An arginine on the target is surrounded by acidic and aromatic side chains from the starting binder, with a patch of leucines close by. The target is a YbaK/aminoacyl-tRNA synthetase-associated domain-containing protein from Shewanella, and the binder is a helical miniprotein of 67 residues. Every structure and binding outcome here is computed, and none comes from measurement.

Target sequence: MAIAITLSEYLLKNNVKYELVKHKHTAASLDSSTSAHIPSSHMSKPVVLVNKSGEHIMAIVSAGNRLSLPRLNDITGQEYSLVSEQKLGELFPDCDRGAIPAMGEAYQMKMLVDDSLLATEHVYIEAGDHDHLIKVPHKQYVNMLDKTPHGDISGKRIGISRSARRYQRDWRL

Starting binder: SIAYLLRKGYTFKETYDVLYEEDPEYAEDTFNLFRKKGYSDNDAFKEAIEMFLVEDGETEYVDELLQ

Folding the sequences together gives this model.
């Protein structure tokens, strides 16, 4: 299957310069970055949330970080919670589970992008099928997000640092 | 993994305690956020675990795991 049609049409309509990267089928964004030999700091992941009014937002952070709900709520002045897995399927009907593109604008969804993704040489985006990533150069990514809000909404995964000493000697998973 | 613990029958509190050991600041911040919203302890543990699942990319069968 090709990438999500909604994403493909968005990229074409906006004349986005990108490279399509194929990788082994995976179930998770962190696994996708590993399978494709990409730094997790360059891999984007979406966290789709809903406020009390039923309005959705896509928080976009790197796969190597964790979204800070308190900081997101402070920046937006809203109180967000995760959307259900079933609702995600309704919002992104052309995407496989766990392969939602971190490009909410393609789905007419408001976005807030973490500052860490604006400093990388490339940003990688799930393409809806667990088989492909969209590789976007820095300049192109910043241009795509010209009018998109951004802020400091994530923190590094401290558990990765603490776990790294123990995992140096053993294994993945 | 988080999915492993839940499949083995660990309670939300027990699972949260493992996550707290991995990333105490994130776990505590997330738990406290939902407690401040009025969630019971157990529901706040559940929400924190869901955040970890989503953030770690373990998104398949999340609804089933959190029953």
């Amino acid at each position: 299957m090709a990438i999500a049609i909604t994403l493909s049409e968005y990229l074409l309509k906006n004349n986005v310069k990108y490279e399509l990267v194929k990788h082994k089928h995976t179930a998770a964004s962190l696994d996708s970055s590993t399978s494709a030999h990409i730094p997790s700091s360059h891999m984007s992941k979406p966290v789709v949330l809903v406020n009390k009014s039923g309005e959705h937002i896509m928080a976009i952070v790197s796969a190597g970080n964790r979204l800070s709900l308190p900081r997101l709520n402070d920046i937006t002045g809203q109180e967000y919670s995760l959307v259900s897995e079933q609702k995600l399927g309704e919002l992104f009907p052309d995407c496989d589970r766990g392969a939602i593109p971190a490009m909410g604008e393609a789905y007419q969804m408001k976005m807030l992008v973490d500052d860490s993704l604006l400093a990388t040489e490339h940003v990688y985006i799930e393409a809806g099928d667990h088989d492909h990533l969209i590789k976007v150069p820095h300049k192109q990514y910043v241009n795509m997000l010209d009018k998109t809000p951004h802020g400091d909404i994530s923190g590094k995964r401290i558990g990765i640092s603490r776990s790294a000493r123990r995992y140096q000697r053993d294994w993945r998973l | 993994s988080i999915a492993y613990l839940l499949r083995k029958g660990y309670t939300f509190k027990e699972t949260y305690d493992v996550l707290y050991e991995e990333d105490p600041e994130y776990a505590e911040d997330t738990f406290n956020l939902f407690r401040k919203k009025g969630y019971s302890d157990n529901d706040a543990f559940k929400e924190a675990i869901e955040m970890f699942l989503v953030e770690d990319g373990e998104t398949e069968y999340v609804d089933e795991l959190l029953q």

Each variant is made by editing the template, meaning the best binder so far.

M51V+Y61E changes a helix 4 methionine that rests on target L69 and L82, and a loop tyrosine whose backbone hydrogen-bonds to target E85. The prediction classes the pair as affinity-reducing, and it is dropped. No reliable pose emerges. Valine may be too short to cover the leucines, but the edits cannot be judged separately.

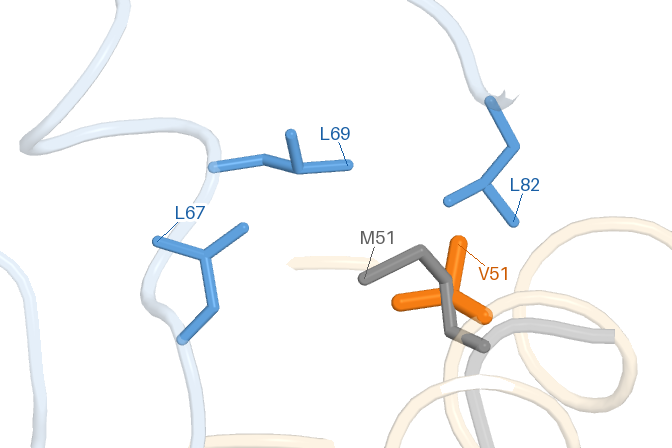
M51V, with the old side chain gray, the new one orange, and target L67, L69 and L82 blue. The close-ups each come from a single predicted structure, whose polar contacts are dashed; the description keeps to bonds found in a majority of the models.

E50R reverses the charge of a helix 4 residue lying against target L82. Versus the template, it is predicted to bind better, and it is carried forward. Arginine keeps the L82 contact, while binder Y61 now meets target R97. Its long side chain plausibly covers the leucine while offering hydrogen-bond donors to the nearby backbone.

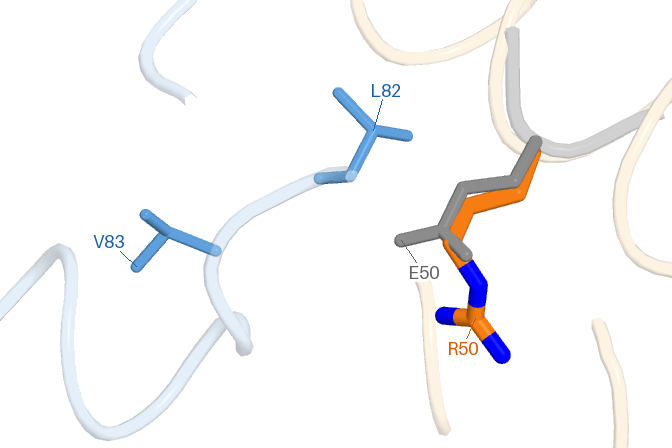
E50R beside target L82 and V83.

L33K replaces a helix 3 leucine that touches target L69. The edit is expected to lower affinity sharply, so leucine stays. The binder cannot be placed with confidence, perhaps because a long, charged side chain is costly to bury against a leucine.

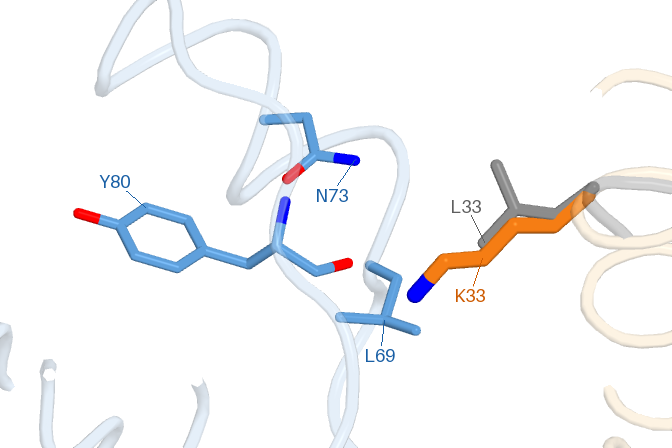
L33K laid onto the template's pose, with target L69, N73 and Y80.

V54E puts an acid where a helix 4 valine contacts target L82. Its predicted class is strongly affinity-reducing, and it is set aside. The model finds no dependable complex. A carboxylate here would probably shed water without gaining a polar partner.

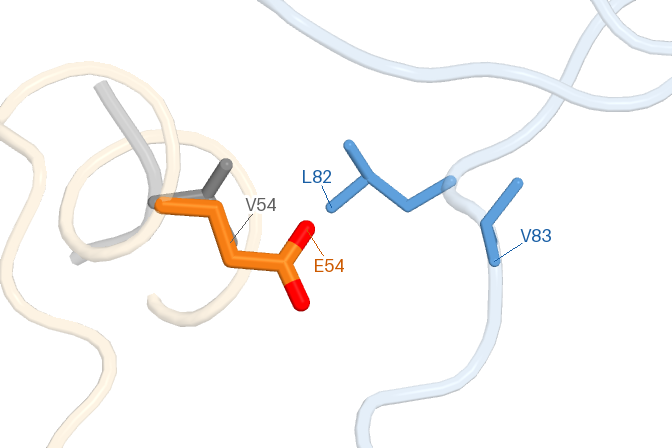
V54E laid onto the template's pose, near target L82 and V83.

V62Y enlarges a helix 5 residue that leans on target E85 and bonds to it through the binder backbone. Versus the template, it binds about equally well in the model, so valine remains. Tyrosine preserves both interactions, and binder V18 picks up target Y167. A backbone hydrogen bond needs no particular side chain, which may be why it survives.

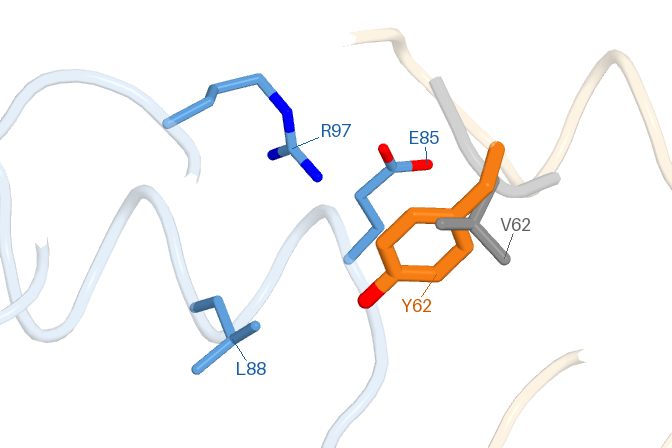
V62Y with target E85, L88 and R97.

R50V+E55Y alters the arginine on target L82 and a helix 4 glutamate that lies against target K45, R66 and L67. That glutamate makes a salt bridge and a backbone hydrogen bond with K45, and also bonds to the L67 backbone. The pair is expected to lower affinity greatly and is discarded. No convincing pose remains. Losing the salt bridge is a plausible cause, though either edit could contribute.

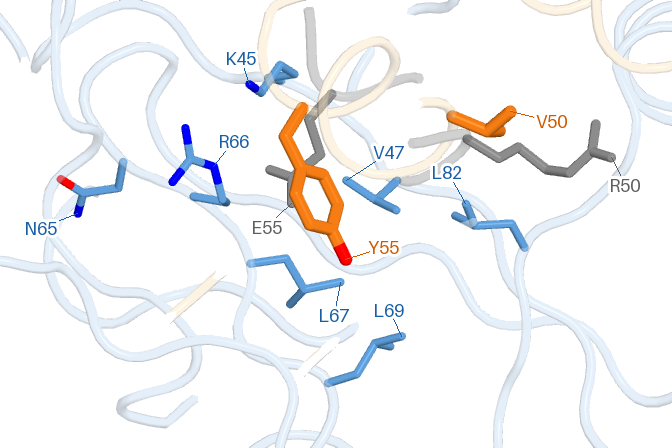
R50V+E55Y among target K45, R66, L67 and L82.

E55G removes that same glutamate side chain from its place against target K45, R66 and L67. The variant is computed to be affinity-reducing, and the template stands. Its placement is uncertain, but glycine can supply neither charge nor packing, and it may also loosen the helix.

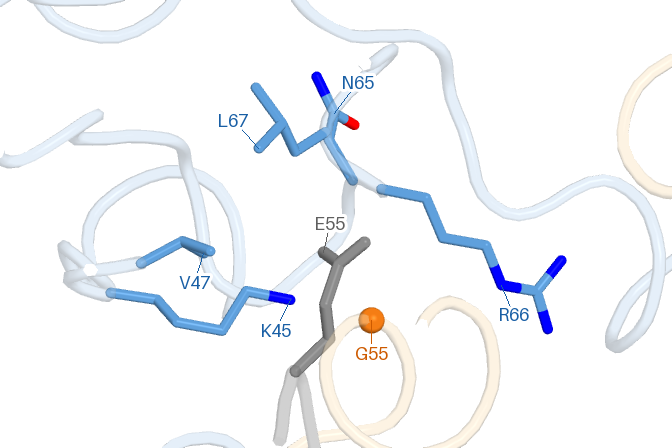
E55G facing target K45, V47, R66 and L67.

T59Q lengthens a loop threonine that touches target A27 and R97, with a hydrogen bond from its backbone to R97. Versus the template, predicted binding is far worse, and the edit is dropped. There is no trustworthy pose to inspect. Glutamine may be too long or too flexible for this part of the loop.

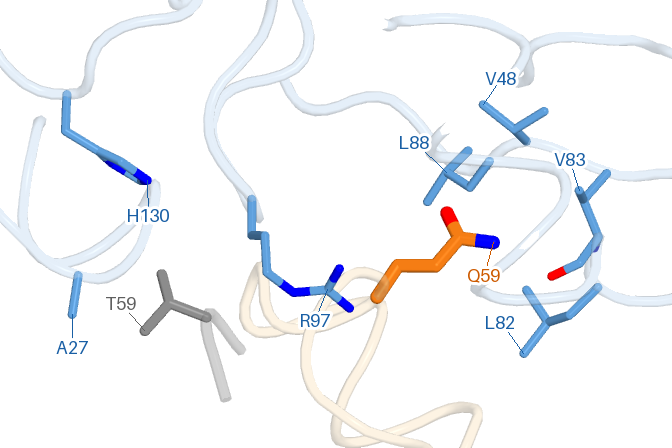
T59Q laid onto the template's pose, near target A27, R97 and H130.

T59P puts a ring in place of the same threonine beside target A27 and R97. It is expected to raise affinity greatly and joins the template. Proline gives up the packing but keeps the backbone bond to R97, and binder E58 adds its own. By restricting the backbone, proline probably holds the loop in a shape suited to these bonds.

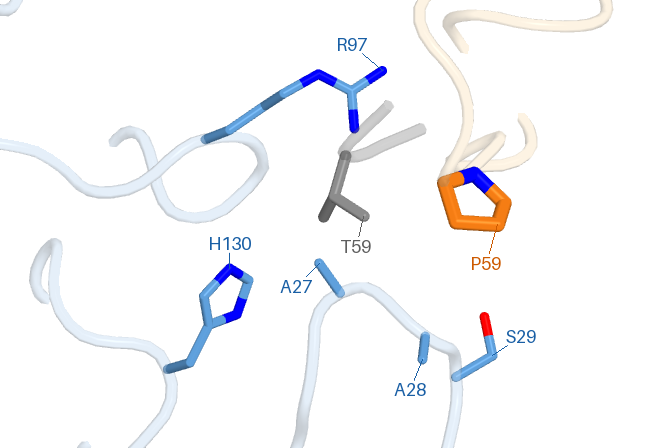
T59P with target A27, S29, R97 and H130.

E55Y, now alone, replaces the glutamate that pairs with target K45 and nestles among V47, R66 and L67. The prediction classes it as strongly affinity-reducing, so glutamate stays. No reliable arrangement is found. A bulky, neutral ring cannot form the salt bridge and may crowd the site.

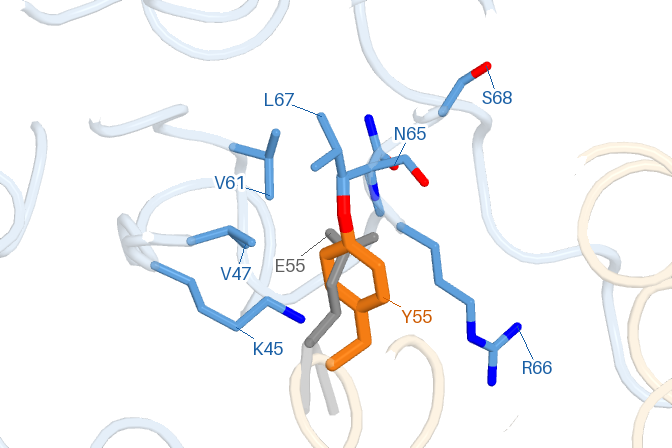
E55Y among target K45, V47, R66 and L67.

S1D+L33A changes the binder's first residue, which has no lasting target contact, and the leucine resting on target L69 and P70. Versus the template, the pair is predicted to bind better, and both edits are kept. D1 stays free, while A33 still reaches L69. Binder K37 loses its bond to target Y80, binder M51 leaves L69, and binder E55 loses its backbone bond to target K45. These contacts do not explain the gain, and neither edit can claim it alone.

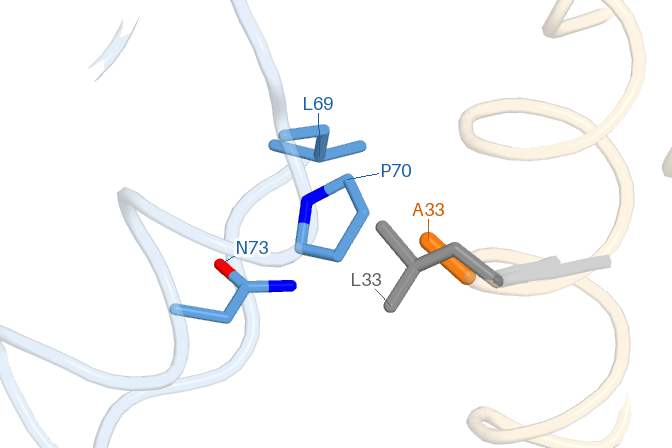
L33A beside target L69, P70 and N73.

E22I+K37Q edits a helix 2 glutamate that only grazes target I158 and G159, and a helix 3 lysine lying on target E79. Together they are expected to raise affinity, and both enter the template. I22 settles against G159, while Q37 keeps the E79 contact and bonds to the backbone of target Y80. Binder D23 also bonds to the backbone of target I158. Closer packing, the added hydrogen bonds, or both may be responsible.

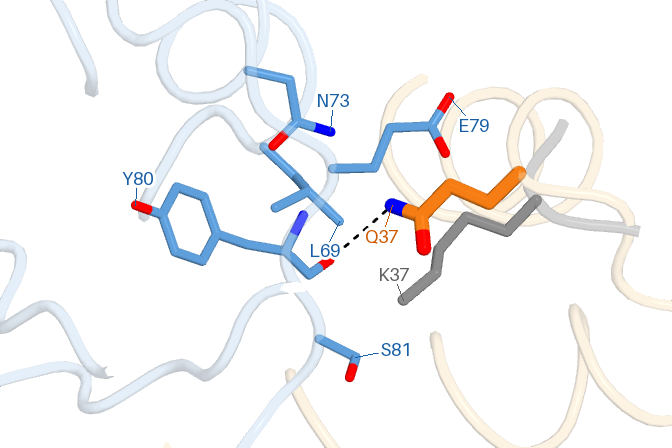
K37Q near target E79, Y80 and S81.

V62F places an aromatic ring on the residue whose backbone bonds to target E85. Its predicted class is affinity-reducing, and valine is retained. The E85 bond persists, but binder E58 loses its backbone bond to target R97. Since tyrosine is tolerated on an earlier template, bulk alone is an unlikely explanation. The missing hydroxyl or the altered template could matter.

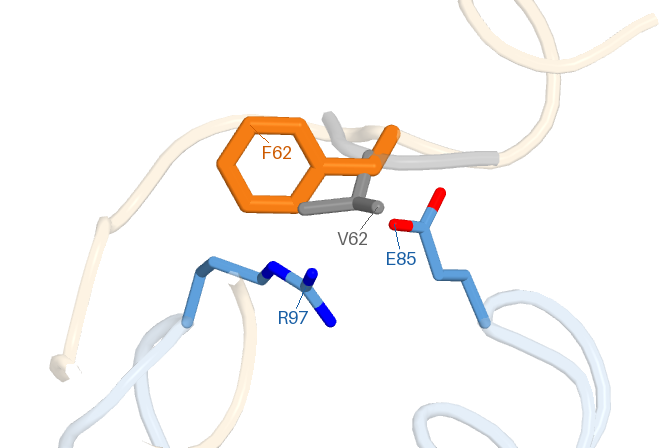
V62F with target E85 and R97.

A33N+D56K changes the alanine on target L69 and a helix 4 aspartate that salt-bridges target R66 and bonds to the S161 backbone. Versus the template, modelled binding is far worse, and neither edit is kept. N33 holds L69 and adds a hydrogen bond to target N73, but K56 finds no stable partner. Binder I22 leaves target G159, and binder D23 loses its I158 bond while settling against R66. Charge reversal beside R66 is a likely cause, though it is not tested alone.

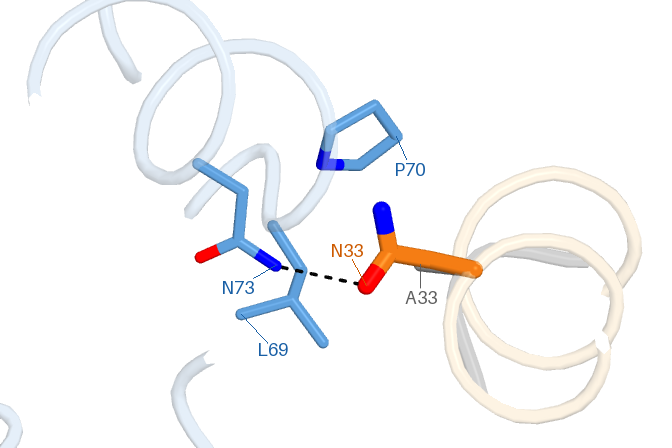
A33N beside target L69, P70 and N73.

Y26W widens a helix 3 ring that lies on target R66. It is expected to leave affinity about intact, and tyrosine remains. Tryptophan keeps that contact and bonds to the backbone of target L67. Either flat ring seems able to cover the arginine.

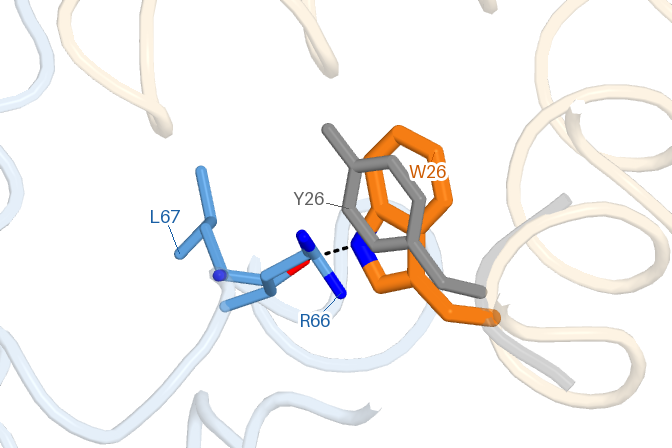
Y26W against target R66 and L67.

Q37T shortens the glutamine that touches target E79 and bonds to the Y80 backbone. It is computed to be roughly affinity-neutral, leaving the template unchanged. Threonine retains E79 but loses the bond, while binder A33 gains contact with target P70. That hydrogen bond may be worth little, or the new packing may offset it.

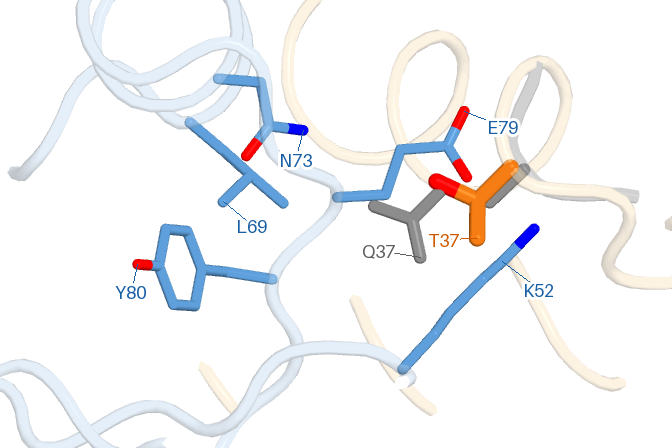
Q37T near target N73, E79 and Y80.

D63T replaces a helix 5 aspartate that contacts target E85 and shares backbone hydrogen bonds with it, despite their like charges. Versus the template, it is predicted to bind worse and is dropped. The pose shifts, T63 has no persistent contact, and binder E58, P59 and E60 lose their backbone bonds to target R97. Aspartate's help in positioning this region apparently outweighs the repulsion.

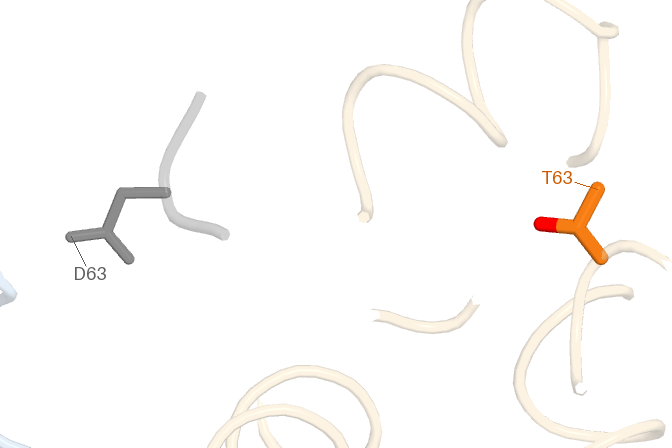
D63T, with the old binder laid onto the new pose.

E55N substitutes a shorter, neutral amide for the glutamate paired with target K45 and set against V47, R66 and L67. It is expected to lower affinity, so glutamate stays. Asparagine keeps the R66 and L67 interactions and bonds to K45 through its backbone, but the salt bridge and V47 contact disappear. Binder E58 and P59 also lose their bonds to target R97, and packing shifts elsewhere. As with glycine and tyrosine, the result suggests that this site needs glutamate's charge and fit.

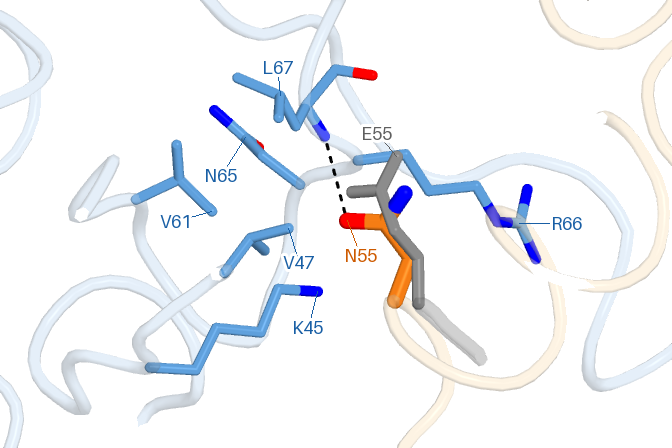
E55N among target K45, V47, R66 and L67.

The best design overall carries S1D+E22I+L33A+K37Q+E50R+T59P and is predicted to bind far better than the start, with a confidently modelled interface.

Final binder: DIAYLLRKGYTFKETYDVLYEIDPEYAEDTFNAFRKQGYSDNDAFKEAIRMFLVEDGEPEYVDELLQ

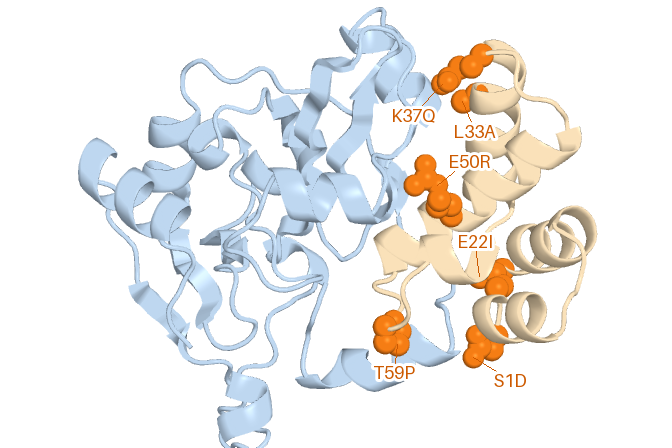
The final complex, with the target pale blue, the binder pale orange, and side chains that differ from the start as orange spheres.

The predictions favor a binder that meets the target's basic residues with acids: E55 for target K45, and D23 and D56 for target R66. Binder F52 and a tyrosine or tryptophan at 26 cover that arginine. Target L69 and L82 suit the nonpolar surfaces of binder A33, F34, M51 and V54. Arginine is preferred over glutamate at binder position 50, where in the final model it also bonds to the backbone of target L82 and V83.

Toward target R97 and E85, the predictions favor backbone hydrogen bonds supported by binder P59 and D63, with valine sufficient at 62. Binder position 37 accepts glutamine or threonine. The edits to avoid are replacing E55, lysine at 33, glutamate at 54, glutamine at 59, phenylalanine at 62, threonine at 63 and, on less direct evidence, a positive charge at 56.